# Side-chain edits in a minibinder against a formate dehydrogenase subunit

The starting design is a helical minibinder of 66 residues that lays its second and third helices against the gamma subunit of an NAD-dependent formate dehydrogenase from Actinomycetota. All structures and binding effects described here are computed predictions, not experimental observations.

Target sequence: MARAGRQQTEELTPRSARAEITREIAGRHAGERGPLLPILHAVQREHGYVADEDVAEVADVLNLSVAEVHGTVSFYHDFRRTPAPEHTVEVCRAEACQAVGAAELYAAAQDRFAGRHDVEVREIFCFGNCALGPSASVDGRLRGRVTAEDLAAAERGWTP

Starting design: SVDTTIRTITILIEIAIKNGDKDLLYIAHELIMALGRIEPYLSDRDKRRLKELKSIYEFAYRRIYQ

Structure prediction before any mutation:
Amino acid sequence: MARAGRQQTEELTPRSARAEITREIAGRHAGERGPLLPILHAVQREHGYVADEDVAEVADVLNLSVAEVHGTVSFYHDFRRTPAPEHTVEVCRAEACQAVGAAELYAAAQDRFAGRHDVEVREIFCFGNCALGPSASVDGRLRGRVTAEDLAAAERGWTP
Amino acid sequence: SVDTTIRTITILIEIAIKNGDKDLLYIAHELIMALGRIEPYLSDRDKRRLKELKSIYEFAYRRIYQ
């Protein structure tokens, strides 16, 4: 059995369908001032999250390091690195909410949902909607005067 | 100073929202990133203010790029 020949190691391997879409998005914005954030938002809108593959493709198109792109993705809370979990709990950490126990509520949420892969606990800043704090949101529904018991009640309402 | 920088960024974002100014919002982003590079050296209060700036920026982004 003879080998047909040597295979050159090149960037000739076909890109995934995802990578092609991501490069298309990046190319549409590449000539703009400050294109990185618009690109990352469009990538997330298209795929639901920004994967390592997307970071690499965007970096290549923009002639930036992977570290630079990854740093920007990691800097902001809006960007996801994995698909969104089934449930999201967000606790307001604005100064007005801290005065009425937001830190304790946030800690309680973290403890309650520790180890659950289908739930994420995040900080938010609700920008003056803290009149009856602490404010929190469960699956996008923002409420005031949220207690740890309210989080437990919400959890009980989720599917088994 | 850190305080002056934070206050300046906040004003820039407010103006960007008012005028729909994408270029000004980009400048604000660059300044916030610069603060982020020194975050380990910020006071606990200024770390919280930086987190708030990130959220304010994200709100402004959604408003301007809606």

Binder helix 2 meets target G34, L37, F75 and Y76. Helix 3 runs from target E95 and F125, past the F75 to D78 segment, to target P38 and H41. Each mutant is built on, and compared with, the best design so far, called the incumbent. Edits always refer to binder positions.

## The aromatic surfaces at target F75, Y76 and F125

M33L replaces a helix 2 methionine that rests on target F75. The mutant's predicted affinity sinks below the incumbent's. Leucine still touches F75, so the contacts do not explain the loss, although a branched side chain may fit the ring less well than flexible methionine.

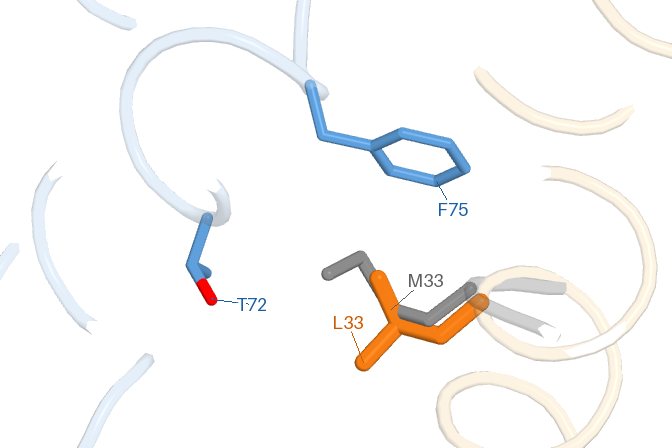
M33L beside target T72 and F75, with the old side chain in gray, the new one in orange and target residues in blue. The close-ups each come from a single predicted structure, whose polar contacts are dashed; some don't hold up in repeat predictions, and the text doesn't count them.

H29M+E52D alters both contacting helices. Binder H29 lies against target L37 and Y76 and hydrogen-bonds to the latter, while binder E52 leans on target F125. Modelled binding after these edits is much weaker. No reliable bound arrangement emerges, so the new contacts are unknown and neither edit can be singled out.

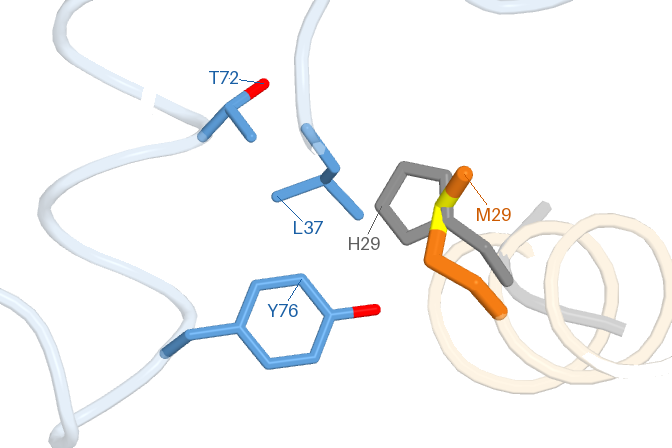
H29M with target L37, T72 and Y76.

E52R+K54H reverses the charge beside target F125 and replaces a helix 3 lysine that lies along target F75 and Y76, hydrogen-bonding to the F75 backbone. The predicted strength of binding shrinks sharply, and again the binder cannot be placed with confidence. Histidine may be too short to reach that backbone, but the arginine could equally be responsible.

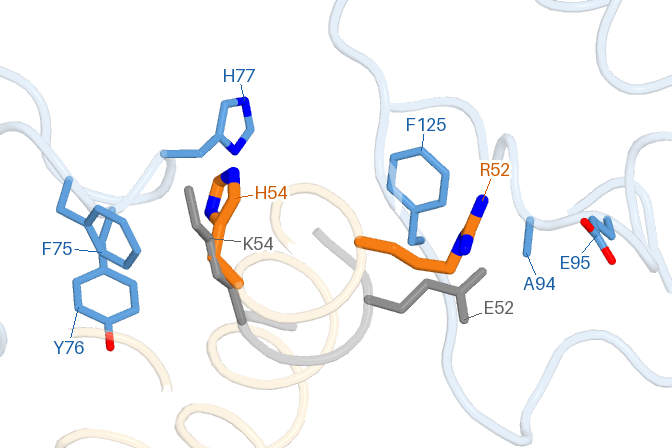
E52R+K54H with target F75, Y76, H77, A94, E95 and F125.

I17N+F59E makes two hydrophobic positions polar. Binder I17, in helix 1, has no lasting target contact, and F59, in helix 3, only grazes target F127. This mutant is expected to bind more tightly than the incumbent, and both edits are carried forward. Neither new residue engages the target steadily, so direct contacts leave the gain unexplained.

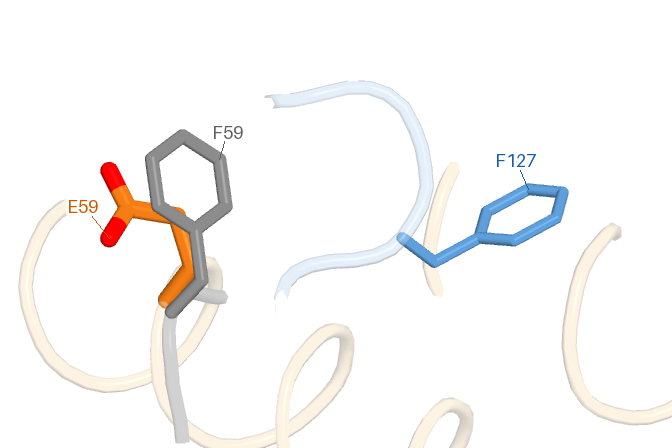
F59E near target F127.

E52V+R62N removes two charges from helix 3. In the new incumbent, binder E52 touches target A94, F125 and F127 and hydrogen-bonds to the E95 backbone, while binder R62 forms a salt bridge with target D78. Predicted affinity is compromised. Valine merely brushes F125, and asparagine offers D78 a neutral hydrogen bond in place of the ion pair. Either change could account for the decline.

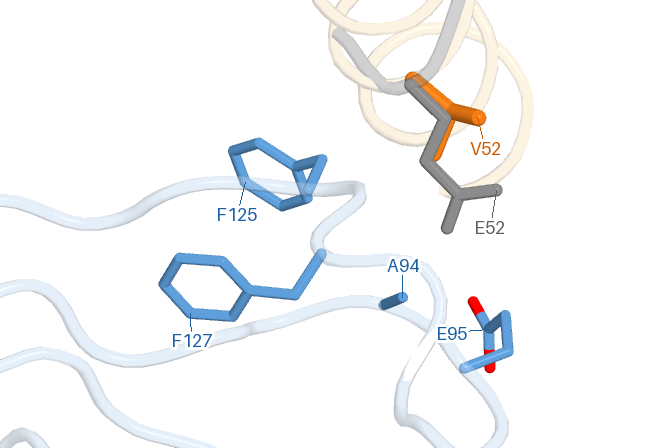
E52V with target A94, E95, F125 and F127.

I32M changes a helix 2 isoleucine that sits against target F75. Of the incumbent and the mutant, the better predicted binder is the mutant, and M32 is retained. Methionine keeps the F75 contact and also reaches target Y76, suggesting that its longer, unbranched chain follows this aromatic surface more closely.

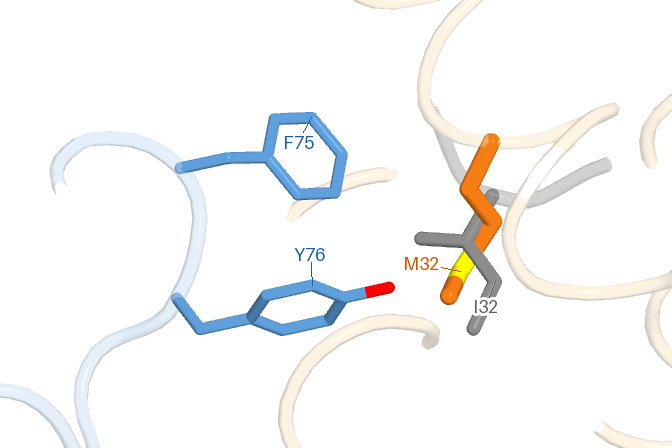
I32M with target F75 and Y76.

## The target's D78 loop and H41 helix

E58F replaces a helix 3 glutamate that lies along target Y76, H77 and D78 and hydrogen-bonds to the H77 and D78 backbone, despite the nearby negative charge of D78. Computed affinity falls far below the incumbent's. The ring contacts target H41, Y76, D78 and F79. Elsewhere, binder K54 gains target Y76 and binder Y61 gains target P38, while binder M33 loses target T72. In this setting, the added packing apparently fails to repay the lost hydrogen bonds.

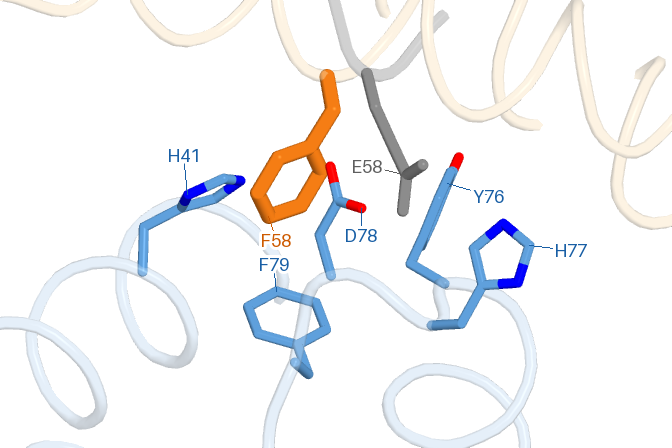
E58F among target H41, Y76, H77, D78 and F79.

D23N+Y61R edits a helix 2 aspartate salt-bridged to target R33 and a helix 3 tyrosine covering target L37 and H41. Binding is predicted to be much weaker. Asparagine scarcely reaches R33, and arginine touches and hydrogen-bonds to H41 but gives up L37. Binder M33 also leaves target T72. The lost ion pair and the reduced hydrophobic cover are both plausible causes.

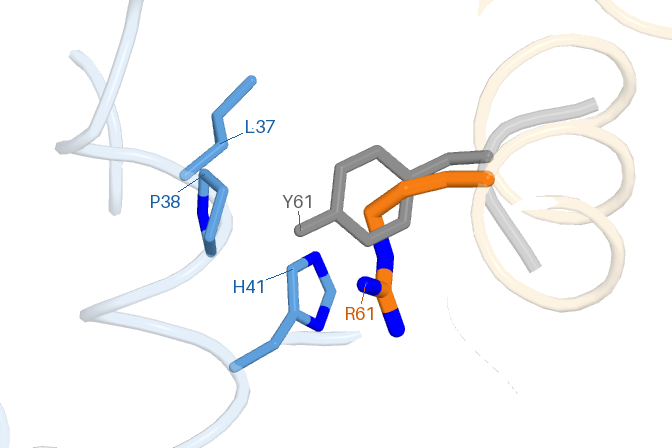
Y61R with target L37, P38 and H41.

R62I changes only the arginine paired with target D78. The modelled strength of binding drops steeply. Isoleucine makes marginal contact with D78, and a salt bridge gained between binder R48 and target E95 does not compensate. Together with the mutant containing R62N, this suggests that the incumbent benefits from a positive charge beside D78, perhaps because binder E58 is also close.

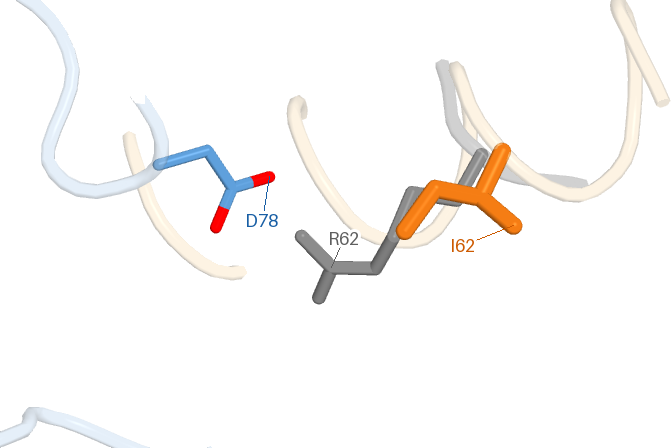
R62I beside target D78.

E58D shortens the glutamate bonded to the backbone of target H77 and D78 by one methylene group. The mutant is expected to bind far less tightly than the incumbent. Aspartate loses those hydrogen bonds and its contact with target Y76 and H77, yet stays near D78. It probably keeps the charge repulsion without the interactions that offset it.

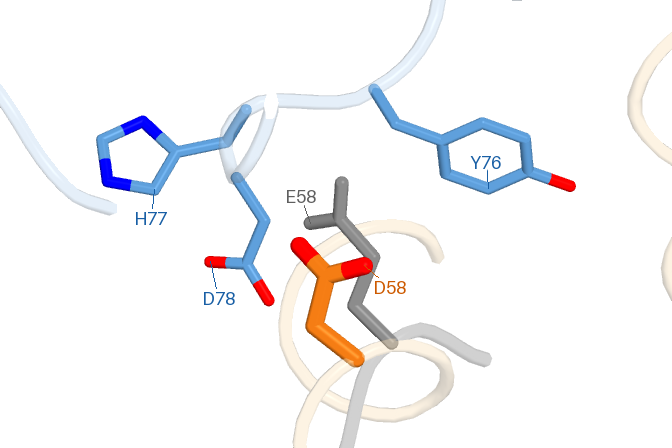
E58D with target Y76, H77 and D78.

## Around target L37 and Y76

H29Y+Y57F edits two binder residues that both touch target L37 and Y76, with H29 also hydrogen-bonded to Y76. Predicted affinity is severely compromised. Both new rings keep the packing, and binder M33 gains Y76, but binder Y29 now touches target T72 and directs its hydrogen bond there. The lost bond to Y76 may matter, although removal of the hydroxyl at position 57 cannot be excluded.

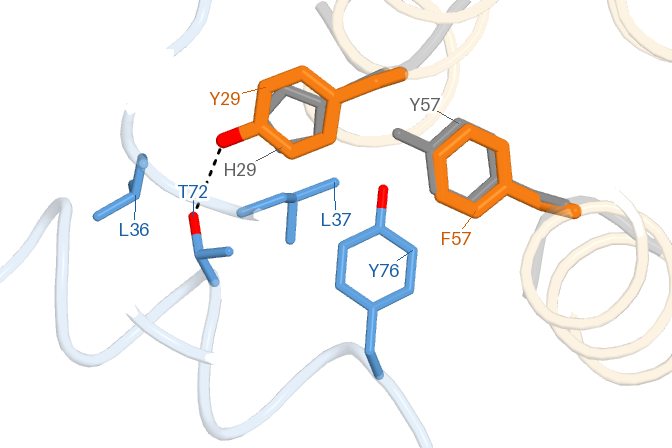
H29Y+Y57F with target L36, L37, T72 and Y76.

Y57L+E58F replaces the tyrosine on target L37 and Y76 along with the glutamate bonded to the backbone of target H77 and D78. Between incumbent and mutant, the prediction favors the mutant, and both edits are carried forward. Leucine keeps only Y76, while phenylalanine again meets target H41, Y76, D78 and F79.

Binder Y26 gains target R33, binder K54 gains target Y76, and binder S55 trades a hydrogen bond to the target F125 backbone for one to H77. Binder M32 and M33 lose target Y76 and T72, respectively. Since E58F alone is strongly unfavorable on the same incumbent, its effect depends on its neighbor or is outweighed by it. A smaller residue at 57 may let the ring settle better, though Y57L is not tested alone.

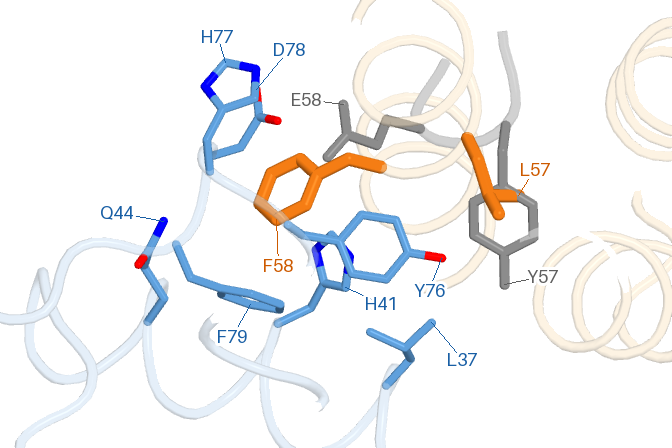
Y57L+E58F with target L37, H41, Q44, Y76, H77, D78 and F79.

## The interface rim and the central aromatic segment

Y26N+R48Y changes a helix 2 tyrosine resting on target R33 and G34 and a helix 3 arginine that skims target R93 and F125. Predicted affinity stays about level, and the incumbent is kept. Asparagine makes only faint contact with R33 and G34, whereas the new tyrosine lies on F125 and hydrogen-bonds to the R93 backbone. Binder E52 approaches the like-charged target E95, and binder S55 loses its bond to target H77. These gains and losses may cancel.

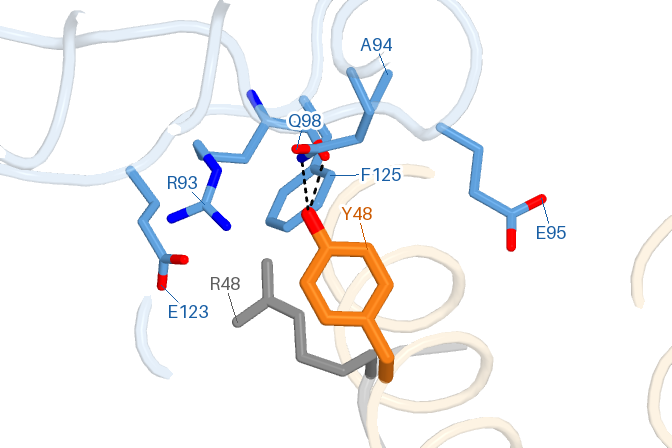
R48Y with target R93, A94, E95, Q98, E123 and F125.

H29W+M33I replaces the histidine that touches target L37 and bonds to Y76, together with the methionine on target F75. Computed binding after these edits is much weaker. Tryptophan contacts target T72, F75 and Y76 but loses L37 and the hydrogen bond, while isoleucine hardly reaches F75. Both losses fit the earlier mutants at these positions, but their shares cannot be separated.

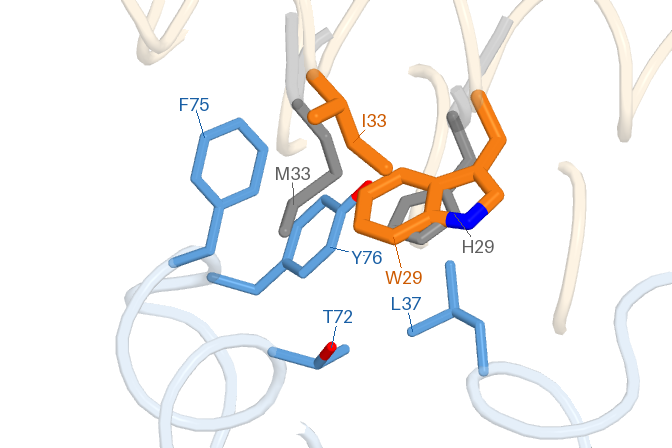
H29W+M33I with target L37, T72, F75 and Y76.

Y26R puts a positive charge in place of the tyrosine on target R33 and G34. The predicted strength of binding persists roughly unchanged, and the edit is not adopted. Arginine keeps these contacts despite the like charge of R33, possibly because solvent screens the repulsion at the rim.

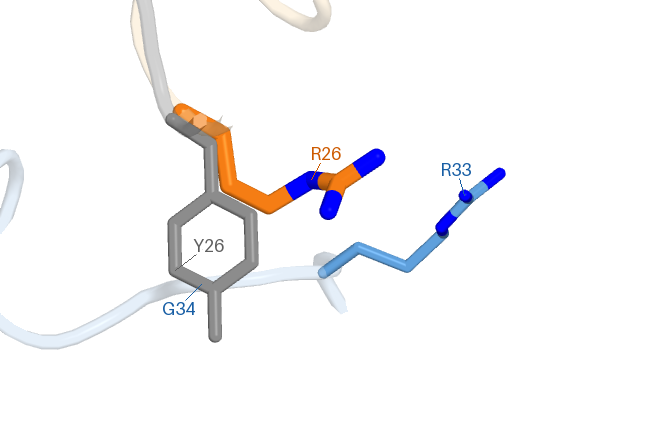
Y26R beside target R33 and G34.

Y26R+F58P combines that edit beside target R33 and G34 with replacement of the ring contacting target H41, Y76, D78 and F79. The mutant is expected to bind less tightly than the incumbent. Binder R26 sits as before, but proline reaches only Y76 and D78. Binder K54 loses target Y76 and its bond to the F75 backbone, and binder S55 loses its bond to target H77. Binder M33 gains Y76, and binder R62 gains a salt bridge with D78. Because Y26R alone is about neutral, proline is the likely cause, through reduced packing or distortion of helix 3.

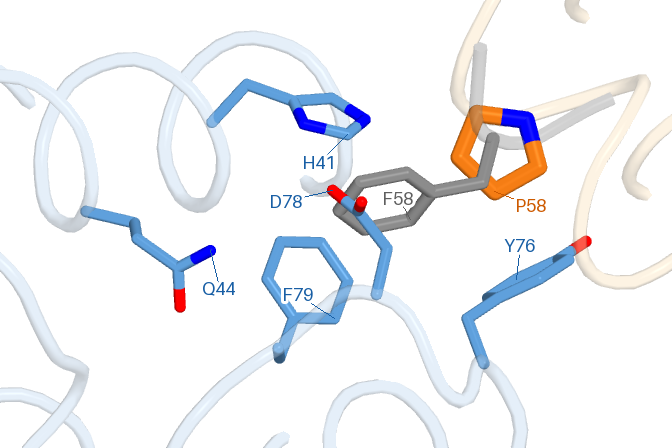
F58P with target H41, Q44, Y76, D78 and F79.

## The interface as a whole

The best design carries I17N+I32M+Y57L+E58F+F59E. Its interface is modelled with confidence, and its predicted binding is far better than that of the starting design.

Final design: SVDTTIRTITILIEIANKNGDKDLLYIAHELMMALGRIEPYLSDRDKRRLKELKSILFEAYRRIYQ

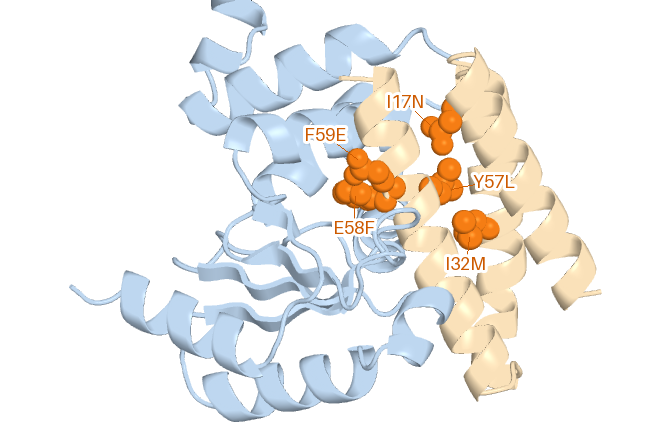
The final complex, with the target in pale blue, the binder in pale orange and side chains that differ from the start as orange spheres.

The predictions favor a binder that surrounds target F75 and Y76 with flexible methionines at 32 and 33, a histidine at 29 bonded to Y76, and a lysine at 54 reaching the F75 backbone. Binder K51, E52 and S55 cover target F125, with K51 also pairing with target E123 and S55 bonding to target H77 and D78. Binder Y61 and Y65 supply aromatic cover around target P38. Support for H29, E52, K54 and Y61 comes from paired edits, and for K51, S55 and Y65 from contacts alone.

At the target's D78 loop, the predictions favor phenylalanine at binder position 58 together with leucine at 57. With tyrosine at 57, they instead favor a glutamate long enough to reach the loop backbone, supported by arginine at 62. Polar residues at 17 and 59 are favored as a pair, and position 26 tolerates change. The predictions argue against aspartate or proline at 58, branched side chains at 33 and, less certainly, larger rings at 29 or shorter side chains at 52.